# Nanobody swaps against a viral DM2 domain-containing protein

The target is a DM2 domain-containing protein from a viral metagenome, possibly just one domain of it.

Target: MSQAANQQQQQEATTTSQSEVETLFQSILDDSQSLQTSYKSWCQTVKKLQKEMEKEAKKLAKQKPKRKVKQKPQKVTKAMRAFMVKNGGEDSDSYTRQVMMKAVSVYIKEKKLQNEANKKQWAKDATLTKLFGLKEEWYTFMQINGILSRIVVKSA

Starting nanobody: QVQLVESGGGLVQAGDSLRLSCAASGLTFSNLEMGWFRQAPGREREFVASITPSGSPFYGTDSVKGRFAISRDNAKNTMYLQMNSLKPEDTAVYYCAAVDVLDEDPFASYWGQGTQVTVSS

This is the structural model for those sequences.
Amino acid sequence: MSQAANQQQQQEATTTSQSEVETLFQSILDDSQSLQTSYKSWCQTVKKLQKEMEKEAKKLAKQKPKRKVKQKPQKVTKAMRAFMVKNGGEDSDSYTRQVMMKAVSVYIKEKKLQNEANKKQWAKDATLTKLFGLKEEWYTFMQINGILSRIVVKSA
Amino acid sequence: QVQLVESGGGLVQAGDSLRLSCAASGLTFSNLEMGWFRQAPGREREFVASITPSGSPFYGTDSVKGRFAISRDNAKNTMYLQMNSLKPEDTAVYYCAAVDVLDEDPFASYWGQGTQVTVSS
């Protein structure tokens, strides 16, 4: 209940300090409300920060397995060597699996083979089909791991 | 909180079967491509199999394709790997992995802690 409305409503509270006191009280109450609103906003920001920290923790848990041993280059076919050179790889008779996966991924993006509705999927083309013996119409990037394992790991 | 928890590993004899499970929580399972990787001591982690959100399987090598079967049960938020005719060469830590198809990074993935599979001759 506003004290200004109850106290000195009457004519004597007339012109001067009574009205000014009521005005000052209302200003203090308004400032208190504004401060409380600001405090609530700050609490919301803290909660948002906590949520973002949880999101970052999930991102760290989402890491790929770290290699315990340096990756050894694997010998590749002449066709894979030609593919690697065309797609930004150094000319070599051997490549690490990581380098080959990157080259295939770059090729897929440059040739715009990704599915627009699901950019984790990509379509085969004549080059990739001939190189890897692809039979399916759509593949995922996770499946590049399997494609390379089927073809290049056999030299071990 | 995102968790992938593998189970079903153990010590078996050559020729035996095992079924691995990977329970996922903290994600929308129907949006996940799920996969199995394995790592033998002193070797690089290798791809075993994956399964799309719609249930299409994909296998890493012909020797795995003939003996292993990947499946998923979206109602239980669980992926499985049925491993038949196990060989000592299958001895490894088996890891569950998941990729959210809505994530922009094609290599971003979630990983489980792994379950040990040991096949004695």
């Amino acid at each position: 209940m506003s004290q200004a409305a109850n106290q000195q409503q009457q004519q004597e509270a007339t012109t001067t300090s009574q009205s000014e006191v009521e005005t000052l009280f209302q200003s203090i109450l308004d400032d208190s409300q504004s401060l409380q609103t600001s405090y609530k906003s700050w609490c919301q920001t803290v909660k948002k920060l906590q949520k973002e920290m949880e999101k970052e923790a999930k991102k760290l848990a989402k890491q790929k397995p770290k290699r315990k041993v340096k990756q050894k280059p694997q010998k590749v076919t002449k066709a894979m060597r030609a593919f690697m050179v065309k797609n930004g790889g150094e000319d070599s008779d051997s490549y690490t699996r990581q380098v080959m996966m990157k080259a295939v991924s770059v090729y897929i993006k440059e040739k715009k083979l990704q599915n627009e509705a699901n950019k984790k999927q990509w379509a085969k083309d004549a080059t990739l089909t001939k190189l890897f013996g692809l039979k399916e119409e759509w593949y995922t990037f996770m499946q590049i791991n399997g494609i390379l394992s089927r073809i290049v790991v056999k030299s071990a | 909180q995102v968790q992938l928890v593998e189970s079903g590993g153990g010590l078996v004899q050559a020729g035996d079967s095992l079924r691995l499970s990977c329970a996922a929580s903290g994600l929308t399972f129907s949006n996940l491509e799920m996969g199995w990787f394995r790592q033998a001591p002193g070797r690089e982690r290798e791809f075993v199999a994956s399964i799309t959100p719609s249930g299409s399987p994909f296998y890493g090598t012909d020797s795995v394709k003939g003996r292993f079967a990947i499946s998923r049960d979206n109602a239980k938020n669980t992926m499985y790997l049925q491993m038949n005719s196990l060989k000592p060469e299958d001895t490894a830590v088996y890891y569950c992995a998941a990729v959210d198809v809505l994530d922009e990074d094609p290599f971003a993935s979630y990983w489980g802690q792994g379950t040990q599979v040991t096949v004695s001759s």

The site spans helices and loops. The nanobody's CDR1, CDR2 and framework cover target residues Tyr139 to Ile147, while CDR3 reaches target Lys62, Met101, Ser105, Lys120 and Phe141. Numbering is sequential along each chain, with no antibody scheme.

All structures and effects on binding are model predictions, presumably reasonable but not measured. Each design makes swaps in the template, the best nanobody so far, and is compared with it.

## Val101Tyr + Leu102Asn

These CDR3 swaps improve predicted binding, and both enter the template. Val101 only grazes target Asn118 and Lys120, whereas Tyr101 packs against Lys120, plausibly because its ring can lie along the lysine's hydrocarbon stem. Neither Leu102 nor Asn102 makes steady contact.

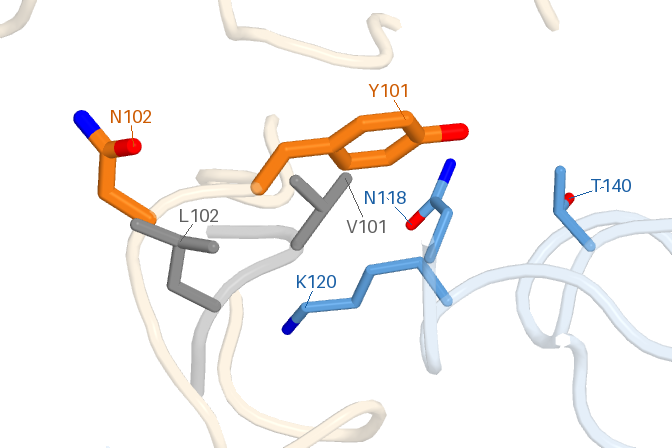
Val101Tyr + Leu102Asn near target Asn118, Lys120 and Thr140, with old side chains gray, new ones orange and target residues blue. These views use one predicted model apiece and draw its polar contacts as dashes; the text follows the consensus of the predictions, so the two can differ.

## Phe58Asp + Asp103Thr

This design is far inferior by the score. In the template, CDR2's Phe58 rests on target Tyr139, Gln143, Gly146 and Ile147, a largely nonpolar patch that probably suits aspartate poorly. CDR3's Asp103 forms a salt bridge with target Lys62, which threonine cannot do. The model cannot place the variant confidently, and either swap could be responsible.

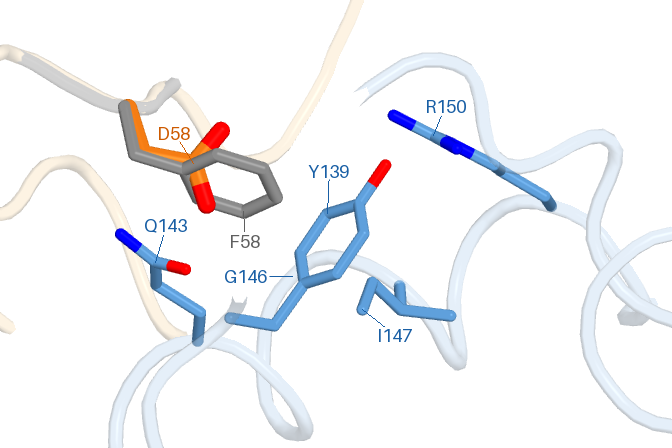
Phe58Asp laid onto the template's pose, by target Tyr139, Gln143 and Ile147.

## Glu33Gln

The CDR1 swap alone makes the nanobody much less likely to bind, by the model. Glu33 hydrogen-bonds to target Thr140 and packs against it and Met142; with Gln33, no reliable pose emerges. Glutamine is nearly the same shape but neutral, which suggests the carboxylate matters.

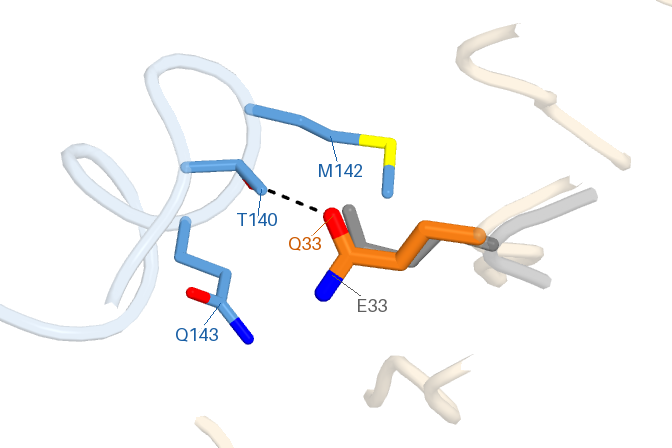
Glu33Gln beside target Thr140, Met142 and Gln143.

## Asp103Leu + Ser109Thr

Predicted binding is reduced by this CDR3 pair, and the pose becomes uncertain. Leucine cannot keep Asp103's salt bridge to target Lys62, while Ser109 only brushes target Ala61. The lost charge is the likelier cause, though it is not isolated.

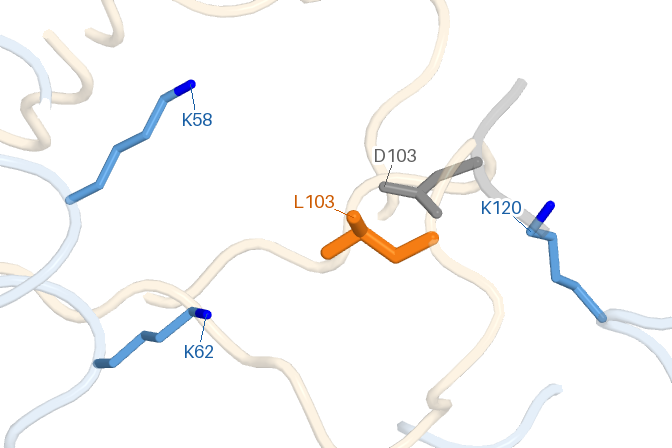
Asp103Leu near target Lys58, Lys62 and Lys120.

## Glu33His + Phe58Leu

The design scores far below the template. Histidine removes the carboxylate next to target Thr140, and leucine offers target Tyr139 and Ile147 no flat ring. Either could explain why the model settles on no dependable arrangement.

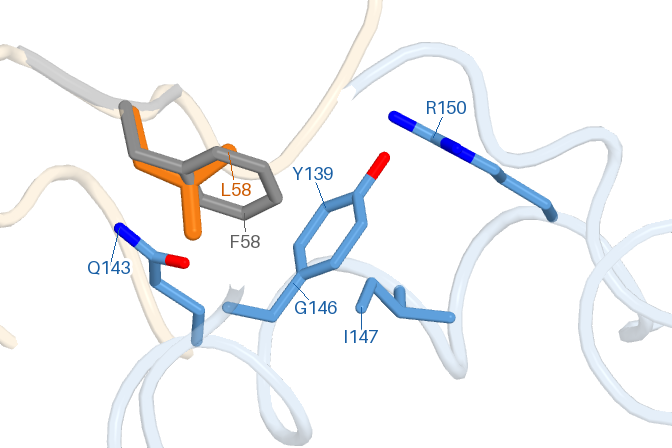
Phe58Leu laid onto the template's pose, facing target Tyr139, Gln143 and Ile147.

## Phe58Asn + Asp105Gln

Together these swaps are expected to reduce affinity sharply. Asparagine puts a small polar group where Phe58 covers target Tyr139 and Ile147. CDR3's Asp105 bonds to target Lys120 through a backbone hydrogen bond, which glutamine could in principle keep. Suspicion therefore falls on position 58, although the pose is too uncertain to confirm it.

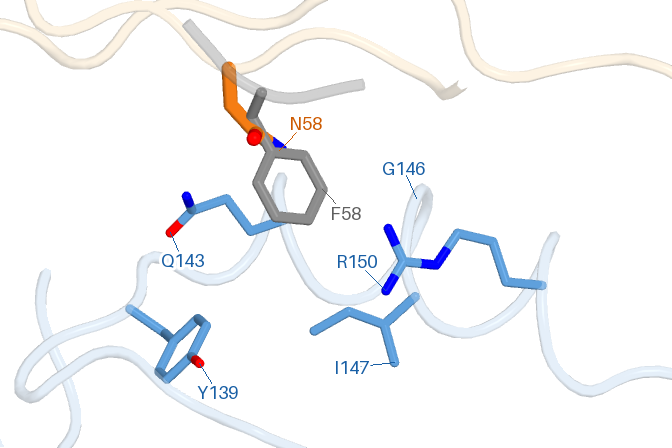
Phe58Asn by target Tyr139, Gln143 and Ile147.

## Glu33Asp + Val99Ser

This pair is superior by the score and becomes the template. Asp33 keeps the negative charge and still packs on target Thr140, but loses the hydrogen bond and the contact with target Met142. In CDR3, Val99 leans on Met142, which Ser99 hardly reaches.

Target Lys120 trades its backbone hydrogen bonds with nanobody Asp103 and Asp105 for one with Asn31. The smaller side chains may let the loops settle differently, but the contacts do not clearly explain the gain.

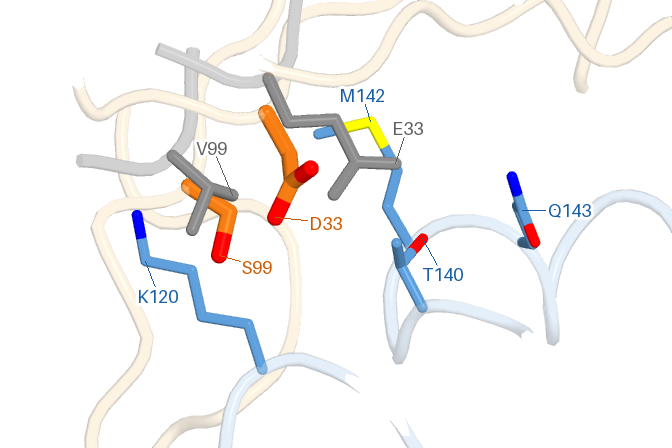
Glu33Asp + Val99Ser near target Lys120, Thr140 and Met142.

## Asp100Ile

By the model, this design is more likely to bind, so Ile100 is carried forward. Asp100 in CDR3 has no steady partner, while isoleucine lightly touches target Ala57 and Ala61, a helical face that should suit a nonpolar group. The pose shifts: nanobody Asp103 gains a salt bridge with target Lys119, and nanobody Tyr110 packs on target Leu60. The benefit may come largely from this repositioning.

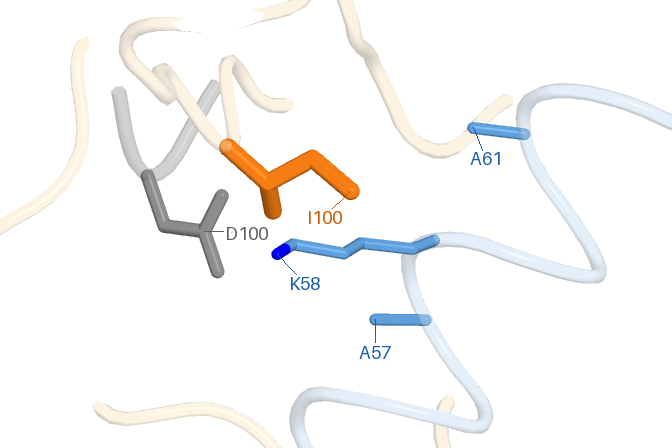
Asp100Ile by target Ala57, Lys58 and Ala61, with the old nanobody laid onto the new pose.

## Asp33Glu + Tyr101Val

Restoring these two starting residues greatly reduces predicted binding. Glu33 regains its hydrogen bond to target Thr140 and its contact with Met142. However, the template's Tyr101 now hydrogen-bonds to target Gln114 and packs on Lys119, Lys120 and Phe141, and Val101 holds none of these. Nanobody Asp103 loses its salt bridge, and Phe47 leaves target Met142.

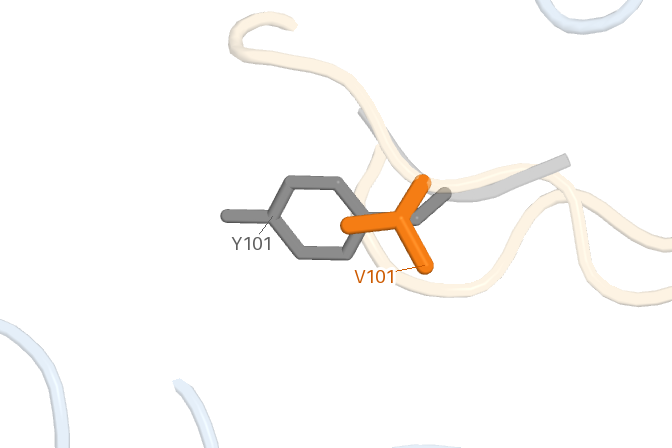
Tyr101Val with the old nanobody laid onto the new pose and no target residue close enough to draw.

## Tyr101Val

On its own, this swap also scores far below the template. Of tyrosine's target partners, valine keeps only Lys120. The nanobody's Asp103 again loses its salt bridge, and its Phe107 trades target Ser105 and Phe141 for Gln98. This isolates Tyr101's contribution and suggests that it steadies the surrounding loop.

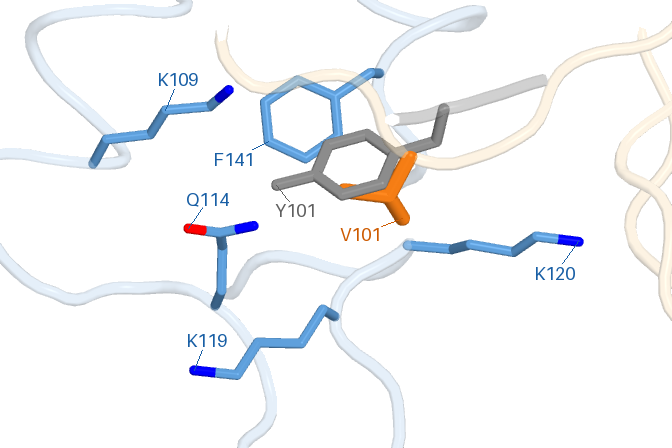
Tyr101Val among target Gln114, Lys119, Lys120 and Phe141.

## Asp33Thr + Tyr110Trp

A large drop in affinity is expected from this pair. Threonine removes the charge beside target Thr140, and tryptophan adds bulk where CDR3's Tyr110 meets target Leu60. With no trustworthy pose, the effects cannot be separated, though the first echoes Glu33Gln.

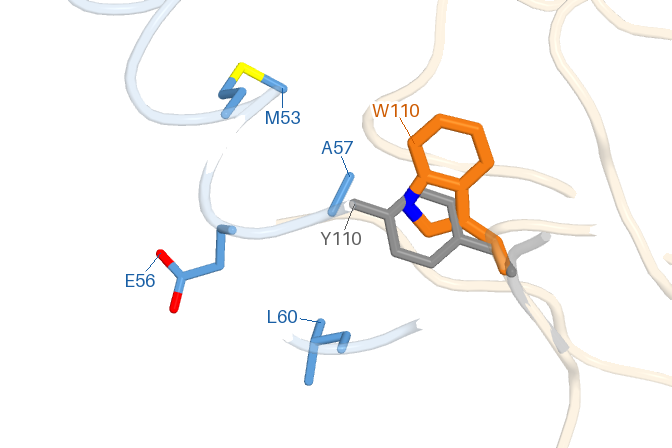
Tyr110Trp laid onto the template's pose, near target Met53, Ala57 and Leu60.

## Ser99Met + Tyr101Asp

By the score, this design is markedly inferior. Met99 packs on target Phe141 and Met142, going well beyond serine's faint contact. Asp101, however, retains only target Lys120, and nanobody Asp103 loses its salt bridge. The resemblance to Tyr101Val points to the missing tyrosine, for which a negative charge seems no substitute, even among lysines.

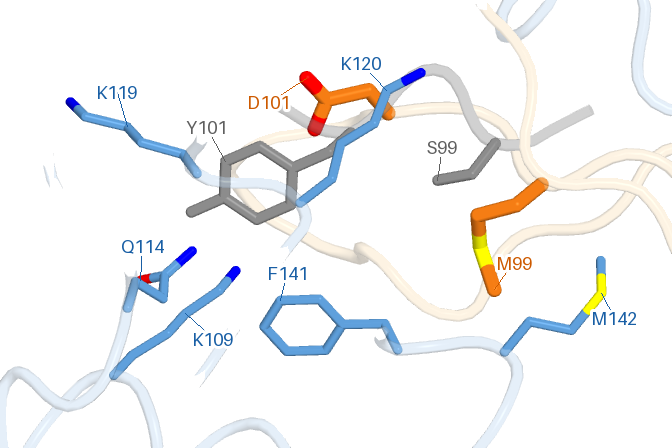
Ser99Met + Tyr101Asp by target Gln114, Lys120, Phe141 and Met142.

## Asn31Gln + Phe107Leu + Tyr110Arg

The three swaps are expected to enhance affinity, and all join the template. In CDR1, the longer Gln31 keeps the backbone hydrogen bond to target Lys120 and adds packing on Met53. In CDR3, Leu107 retains phenylalanine's contacts with target Met101, Ser105 and Phe141, but not Ile144. Arg110 replaces packing on target Leu60 with a hydrogen bond to its backbone, and lies against Gln63.

Nanobody Ile100 now packs on Leu60. The gain comes despite nanobody Asp103 approaching the like-charged target Glu54, and no single swap can be credited.

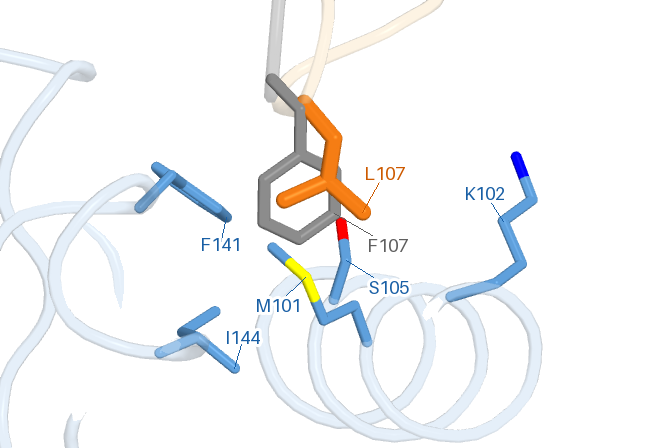
Phe107Leu among target Met101, Ser105, Phe141 and Ile144.

## Asp33Leu + Ile100Val + Arg110Phe

The model rates this design far less likely to bind and cannot position it reliably. Leu33 lacks the charge by target Thr140, Val100 has less reach toward target Leu60 and Ala61, and phenylalanine's side chain cannot hydrogen-bond to Leu60's backbone as arginine can. Any of these could contribute.

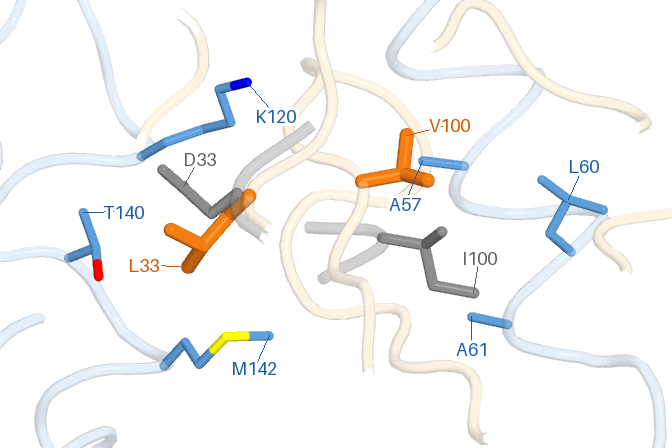
Asp33Leu + Ile100Val laid onto the template's pose, near target Leu60, Ala61 and Thr140.

## Gln31Asp + Ile100Met

Predicted binding is essentially unchanged, and the template stays. Asp31 keeps the backbone hydrogen bond to target Lys120 but leaves Met53, while Met100 loses isoleucine's packing on target Leu60 and Ala61. Nanobody Val2 and Arg110 also lose their contacts with Leu60. Relief of the repulsion between nanobody Asp103 and target Glu54 may offset these losses.

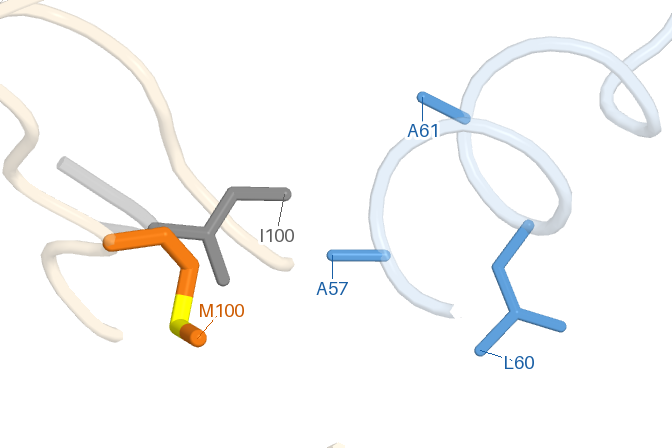
Ile100Met by target Ala57, Leu60 and Ala61.

## The resulting nanobody

The best design carries Asn31Gln + Glu33Asp + Val99Ser + Asp100Ile + Val101Tyr + Leu102Asn + Phe107Leu + Tyr110Arg. It scores far above the start, with a confidently predicted interface.

Final nanobody: QVQLVESGGGLVQAGDSLRLSCAASGLTFSQLDMGWFRQAPGREREFVASITPSGSPFYGTDSVKGRFAISRDNAKNTMYLQMNSLKPEDTAVYYCAASIYNDEDPLASRWGQGTQVTVSS

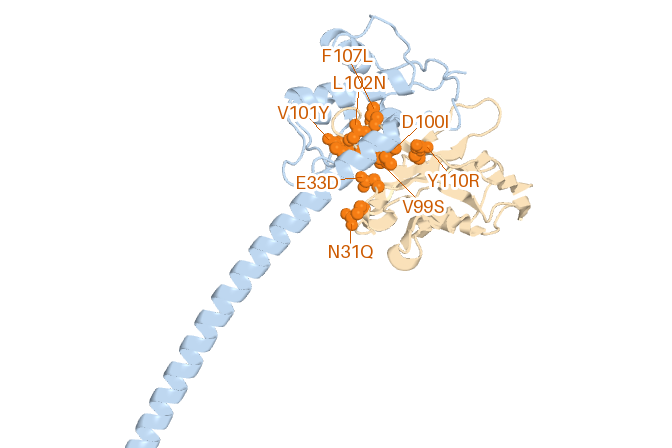
The whole final complex, with the target pale blue, the nanobody pale orange and side chains that differ from the start as orange spheres.

## What this target wants from a binder

The predictions most clearly favor tyrosine at nanobody position 101, spanning target Gln114, Lys119, Lys120 and Phe141, and an acidic residue at 33, beside target Thr140. They also favor isoleucine over aspartate at 100, facing target Leu60 and Ala61.

Evidence from combined swaps supports keeping Phe58 on target Tyr139 and Ile147, and Asp103 near the target's lysines. Leucine at 107 suits the patch around target Met101, and arginine at 110 reaches the target's backbone at Leu60. Framework Phe37, Glu44 and Phe47 complete the interface but are untested.

The predictions argue against neutralizing position 33, replacing Tyr101 with a small side chain and, less certainly, removing Phe58's ring or Asp103's charge.